# Redesigning a nanobody against a Pseudomonas syringae toxin

The target is a toxin from the Pseudomonas syringae group.

Target sequence: MAEYRLAPAAERDLEAIWVYTFHEWGSTQANRYIDSITKVFTELAHSPKTAQTCDHIRAGYRRRSVGRHMIYFRVMPYGIAITRILHERMDAQSYI

Starting nanobody, numbered sequentially along its chain: AVQLQASGGGFVQPGGSLRLSCAASGFTRRIYAMGWFRQAPGKEREFVSAIKWLSGKTYYADSVKGRFTISRDNSKNTVYLQMNSLRAEDTATYYCARSKGNIDEDQLTESNFDVWGQGTQVTVSS

Predicted structure:
Amino acid sequence: MAEYRLAPAAERDLEAIWVYTFHEWGSTQANRYIDSITKVFTELAHSPKTAQTCDHIRAGYRRRSVGRHMIYFRVMPYGIAITRILHERMDAQSYI
Amino acid sequence: AVQLQASGGGFVQPGGSLRLSCAASGFTRRIYAMGWFRQAPGKEREFVSAIKWLSGKTYYADSVKGRFTISRDNSKNTVYLQMNSLRAEDTATYYCARSKGNIDEDQLTESNFDVWGQGTQVTVSS
């Protein structure tokens, strides 16, 4: 059974991404960008080991880029837990 | 004005399949969730399924789990309901709706939805 679940912080991250993208490029682009991110959630839930490990940030975590963001997640019995979605320019060690 | 246009209903034999669509138009600012409700004659309108717009998390009424699948396309402001293994008990008018705000499992009631489509009839009979 391969599903994804978002931690509360990741839900807030996703919300902030939509708001920022909406203000910069409008609702069509914001919706398309969110679709691209959530498509990657589904891909990762199915094949989580294709994503790079990032133990130097937090042991047991993996990451995958999408657009200008990096998805951080852990493998779980049900699939994956999305913990944060951070802009590539952010220092992940400060926010995880 | 925001409008929801539901389509895809029809007549089908038991065990058959239908796919409903619901397109939003007119106003596209923040959508929190979209859902499907249904109402059979003489019964209360009941929850069928919902999907959170950003995360894609889905919810299903127990009576439809494993048979129905909700999905959405954010870029088209459209939600879909794939209905498989249809039964006579699924006969109803199906309404799509947009949530007032964010929702969780205990907020899947019609009072938490503020924009409603006109409905599309699904009839399951031999």

All structures and binding effects described here are computed, and none has been measured.

## R29→D/R30→L

The starting nanobody has no reliable pose on the toxin. What happens when two arginines in its CDR1 loop become aspartate and leucine?

Predicted binding is stronger, and this becomes the working design. L30 packs against the target's E15 and W18, while D29 grazes W18. Leucine plausibly suits that aromatic surface, though this design alone cannot separate the two substitutions.

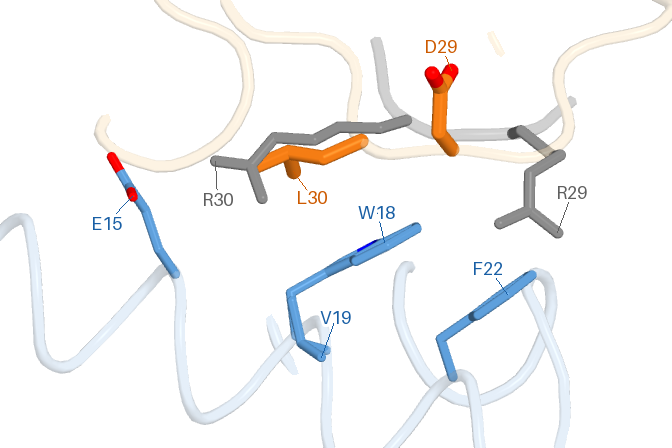
R29→D/R30→L, with old side chains in gray, new ones in orange, and target E15, W18, V19 and F22 in blue. The close-ups each come from a single predicted structure, whose polar contacts are dashed; the text goes by what most predictions agree on, which may be fewer bonds.

## L54→F

In CDR2, L54 nestles against target L14, E15, W18 and I34. How does phenylalanine fare there?

It is expected to reduce affinity, and the pose becomes uncertain. The ring may be too bulky for this largely hydrophobic patch, so leucine stays.

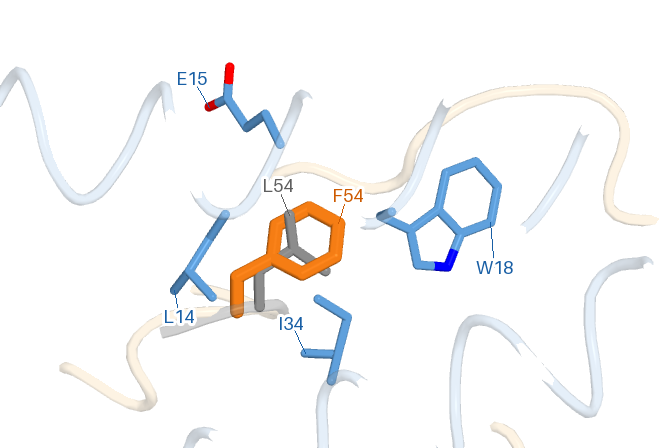
L54→F beside target L14, E15, W18 and I34.

## L54→I

What about isoleucine, an isomer of leucine, against those same four target residues?

Predicted binding is far weaker, with no dependable pose, and L54 remains. Shape seems to matter as well as hydrophobicity: isoleucine branches nearer the backbone and may not fit the same space.

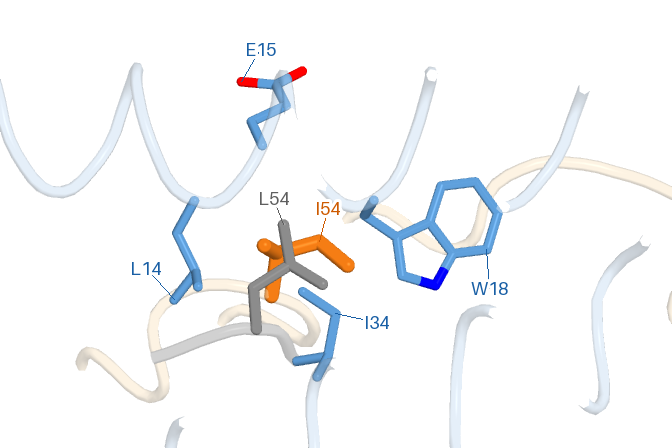
L54→I with target L14, E15, W18 and I34.

## T28→L/L54→Q/S55→G

Binder T28 brushes target F22, L54 occupies its hydrophobic patch, and S55 meets target L6 and makes a backbone hydrogen bond to Y4. What if all three change?

The combination is predicted to impair binding severely, yields no clear pose, and is dropped. Polar glutamine may suit the patch poorly, and glycine removes a side chain, but their effects cannot be separated.

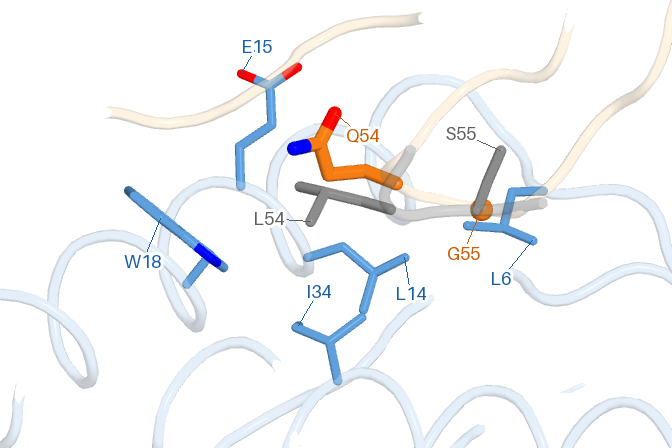
L54→Q/S55→G laid onto the earlier design's pose, with target L6, L14, E15, W18 and I34.

## K57→T

K57 in CDR2 makes no lasting contact with the target. Does exchanging it for threonine matter?

Predicted binding is essentially unchanged. Threonine makes no lasting contact either, which probably explains the result, and the working design keeps K57.

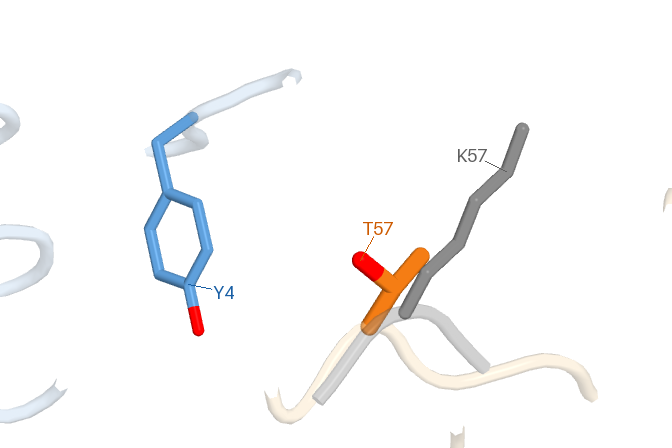
K57→T near target Y4.

## S55→V

Binder S55 lies against target L6, with a backbone hydrogen bond to Y4. What does valine do in its place?

This design is expected to be a weaker binder, and it cannot be placed reliably. Losing the hydroxyl may be the cost, so serine stays.

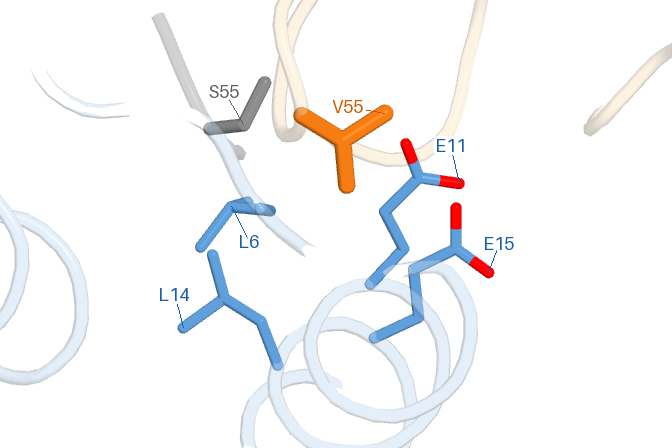
S55→V with target L6, E11, L14 and E15.

## D29→R

Binder D29 only skims target W18. What follows from restoring arginine and reversing the charge?

Expected affinity is about the same, and D29 is retained. Arginine skims W18 too. This points to R30→L as the source of the first design's gain.

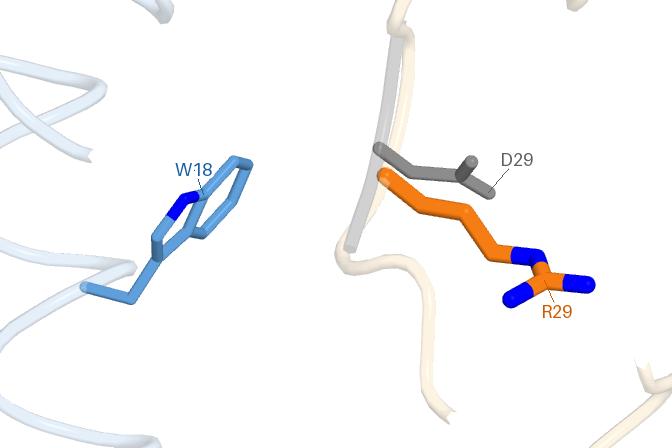
D29→R next to target W18.

## D29→E/L30→R/Y32→W

In CDR1, D29 grazes target W18, L30 rests on E15 and W18, and Y32 brushes E15. How do three larger side chains compare?

Together they are predicted to impair binding and are set aside. E29 has no stable contact, R30 keeps E15 but loses W18, and W32 still only brushes E15. The lost packing against tryptophan is a plausible cause.

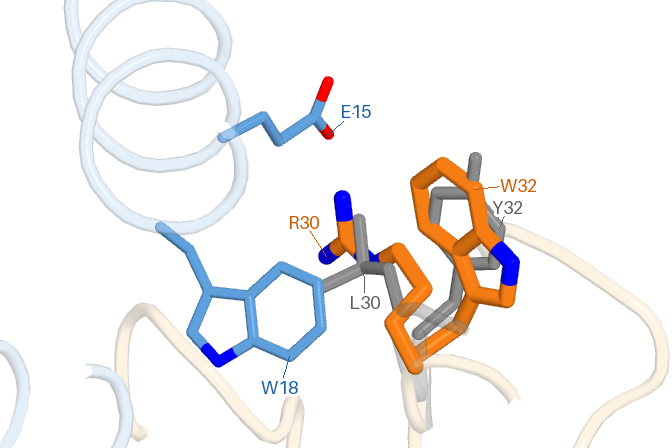
L30→R/Y32→W beside target E15 and W18.

## L30→Y

Binder L30 sits against target E15 and W18. What if it becomes an aromatic tyrosine?

Predicted binding is weaker, and no trustworthy pose emerges. The site may prefer a compact, nonpolar side chain, and leucine is kept.

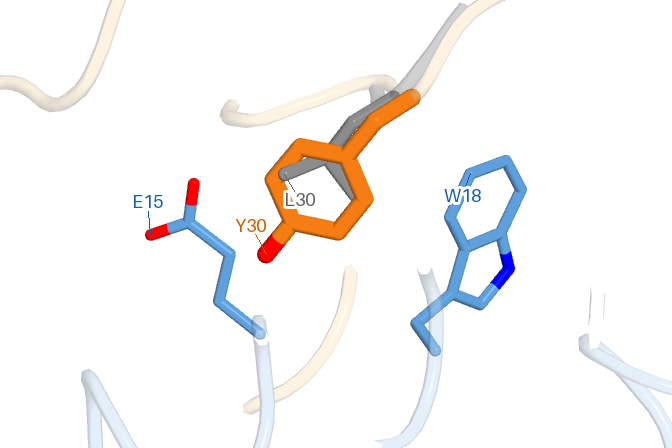
L30→Y with target E15 and W18.

## Y32→M/S55→G

Binder Y32 lightly touches target E15, while S55 engages Y4 and L6. What comes of methionine and glycine here?

The pair is expected to reduce affinity and is not adopted. The pose is uncertain; glycine might loosen CDR2, but methionine could also contribute.

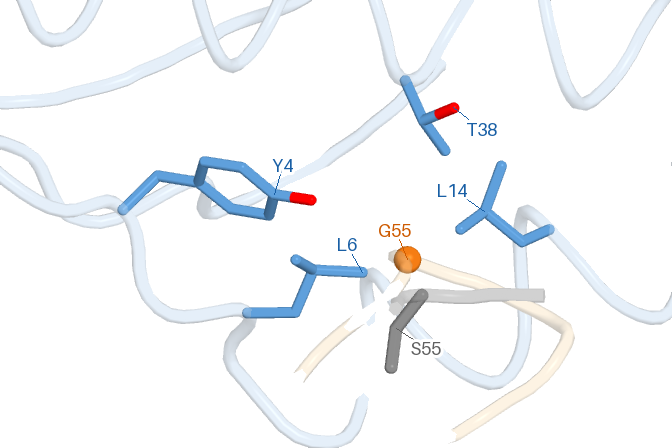
S55→G among target Y4, L6, L14 and T38.

## W53→A

W53 in CDR2 makes only glancing contact with target N31. What happens when it shrinks to alanine?

This is expected to be a much stronger binder, and it becomes the working design. A53 has no lasting contact, but binder L30 gains target N31 and I34, and binder I31 gains E15. Meanwhile, binder K52 loses its salt bridge to E11, L54 leaves W18, and S55 leaves L6. Removing the bulky ring may let the loops settle more favorably against the target's helices.

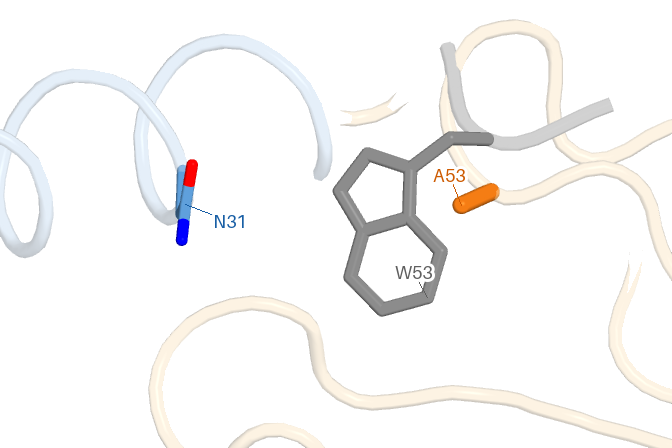
W53→A beside target N31.

## T28→M/S55→T/K57→T

Binder T28 now has no stable contact, S55 keeps its backbone hydrogen bond to target Y4, and K57 forms a salt bridge with target E3. What does replacing all three do?

It is predicted to improve binding, and all three are carried forward. T55 keeps the Y4 bond and adds packing against target L6 and E11, T57 grazes Y4, and M28 makes no lasting contact. Binder F27 also gains target W18. The extra methyl at 55 may fill space usefully, though its share is not isolated.

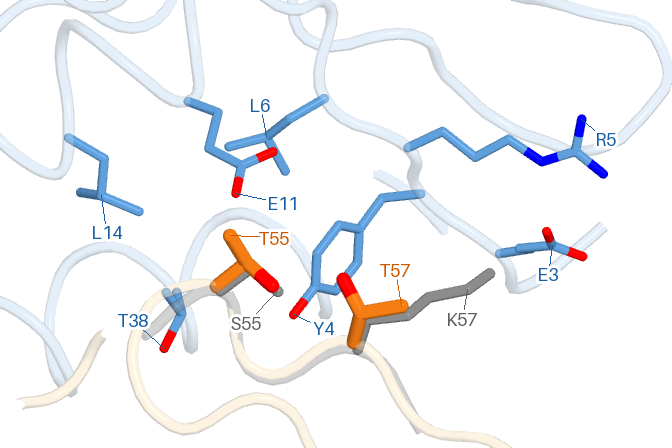
S55→T/K57→T with target E3, Y4, R5, L6, E11, L14 and T38.

## D29→F/G56→Y/N102→Y

Binder D29 now packs against target W18, G56 has a backbone hydrogen bond to Y4, and N102 in CDR3 hydrogen-bonds to E11. How do three aromatic rings fare?

Predicted binding is much weaker, no reliable pose remains, and the set is discarded. Crowding is possible, especially where glycine lies against the target's strand, but no single substitution can be blamed.

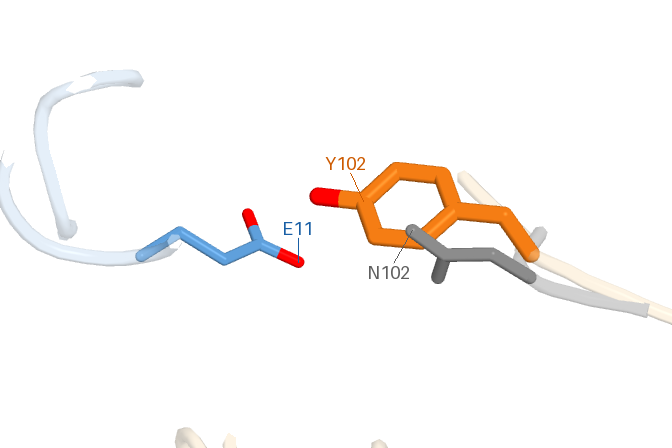
N102→Y laid onto the earlier design's pose, near target E11.

## T55→I

Binder T55 touches target L6 and E11 and bonds through the backbone to Y4. What does isoleucine change?

It is expected to reduce affinity, so threonine stays. I55 keeps those contacts, but binder F27 loses target W18. Together with the valine result, this suggests that position 55 prefers a small side chain bearing a hydroxyl.

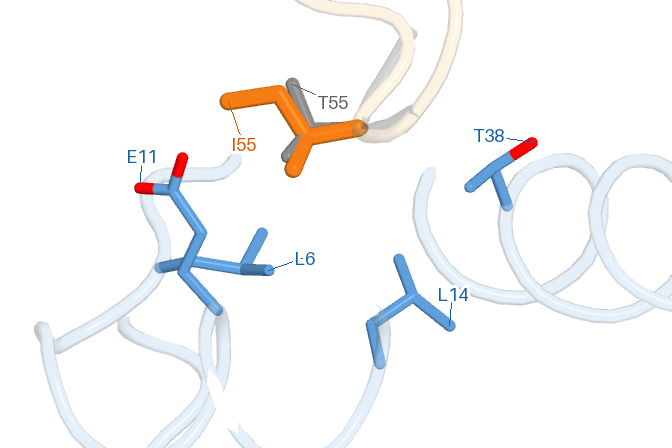
T55→I with target L6, E11, L14 and T38.

## D29→M

Binder D29 rests on target W18. How does nonpolar methionine compare beside that ring?

It is predicted to impair binding greatly, leaving no clear pose, and D29 stays. Since arginine is tolerated in an earlier design, this position may favor a polar residue, though the contacts do not show why.

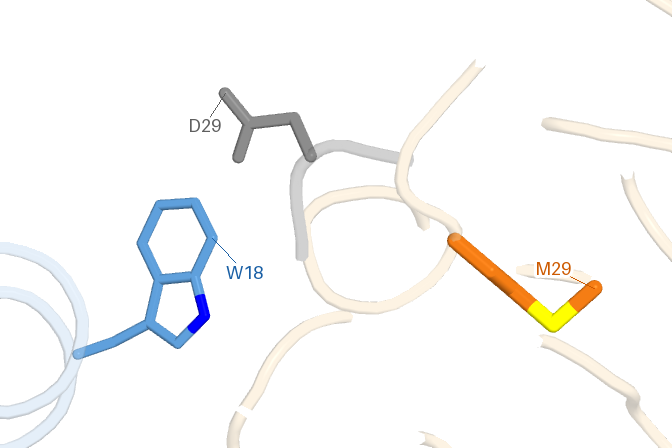
D29→M laid onto the earlier design's pose, beside target W18.

## D29→R/L30→R/T55→S

Binder D29 contacts target W18; L30 contacts W18, N31 and I34; and T55 contacts Y4, L6 and E11. What if all three revert to their starting residues?

The result is expected to be a far weaker binder and is not kept. R29 still meets W18, R30 trades I34 for a salt bridge to target D35, and S55 swaps packing against E11 for a hydrogen bond. Binder F27 loses W18 and F22, and framework N74 loses its backbone bond to D35. The new polar contacts apparently cannot repay these losses.

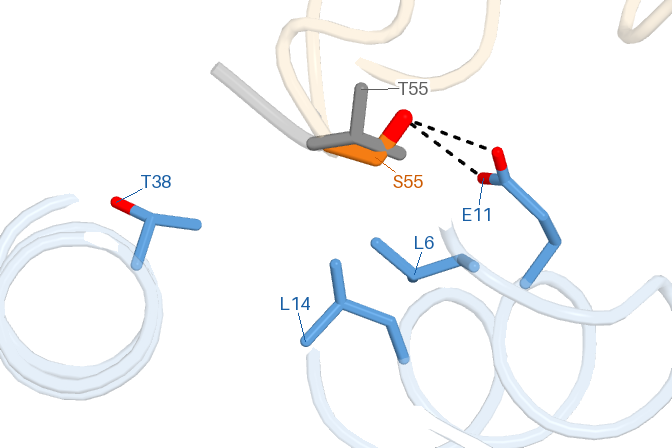
T55→S among target L6, E11, L14 and T38.

## F27→P

F27 in CDR1 lies against target W18 and F22. What does proline do here?

Predicted binding is far weaker, so F27 is retained. P27 makes no lasting contact, and the nanobody shifts. Its D29 and L30 gain hydrogen bonds to target S27 and N31, and its I31 reaches W18. However, L30 leaves W18, T55 loses its Y4 bond, and framework R72 loses a salt bridge to target D35. The aromatic ring probably anchors the pose, and proline may also distort the loop.

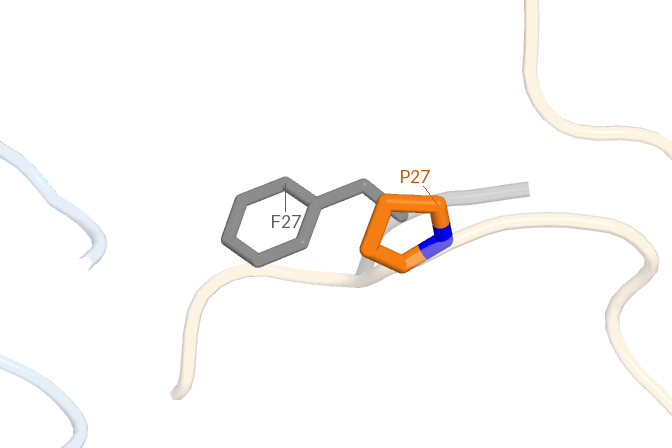
F27→P, with the old binder laid onto the new pose.

## N102→E

Binder N102 hydrogen-bonds to target E11. What happens when it becomes glutamate?

The substitution is expected to enhance affinity and joins the working design. E102 loses the hydrogen bond and sits near the like-charged target E15, so the contacts do not explain the gain.

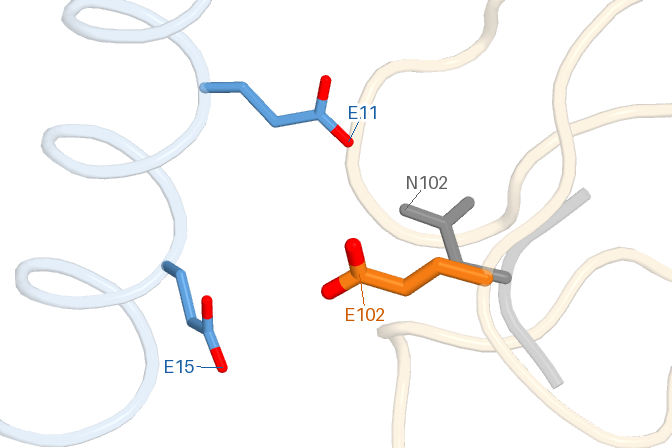
N102→E with target E11 and E15.

## T28→M/R29→D/R30→L/W53→A/S55→T/K57→T/N102→E

The best design overall carries these seven substitutions. It has a confidently modelled interface and is expected to be a much stronger binder than the starting nanobody.

Final sequence: AVQLQASGGGFVQPGGSLRLSCAASGFMDLIYAMGWFRQAPGKEREFVSAIKALTGTTYYADSVKGRFTISRDNSKNTVYLQMNSLRAEDTATYYCARSKGEIDEDQLTESNFDVWGQGTQVTVSS

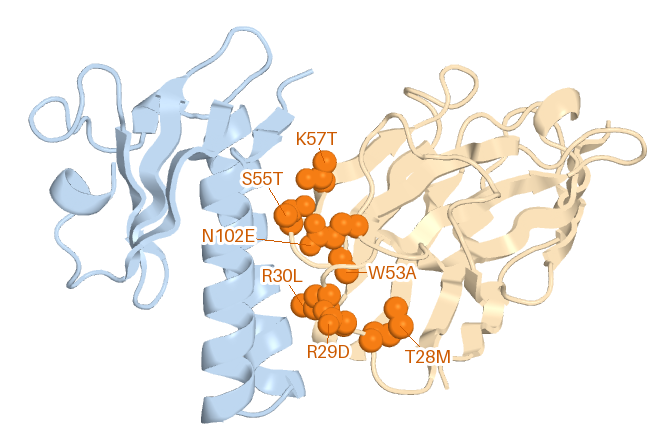
The final complex, with the target pale blue, the binder pale orange, and side chains that differ from the start as orange spheres.

What, then, does this target want? The predictions favor well-fitted hydrophobic groups against its helices: aromatic F27 on target W18 and F22, L30 on target W18, N31 and I34, and L54 on target L14, E15 and I34. Along its strand they favor small residues, with binder T55 and G56 making backbone hydrogen bonds to Y4. They also prefer alanine to tryptophan at binder position 53, and glutamate to asparagine at 102. Binder K52 and R72 form salt bridges to target E11 and D35, and binder N74 bonds to N31 and D35, although no substitution tests these three.

The predictions argue against proline at binder position 27, methionine at 29, arginine or tyrosine at 30, reshaping the leucine at 54, and valine or isoleucine at 55. On this surface, fit appears to count for more than added bulk or hydrophobicity.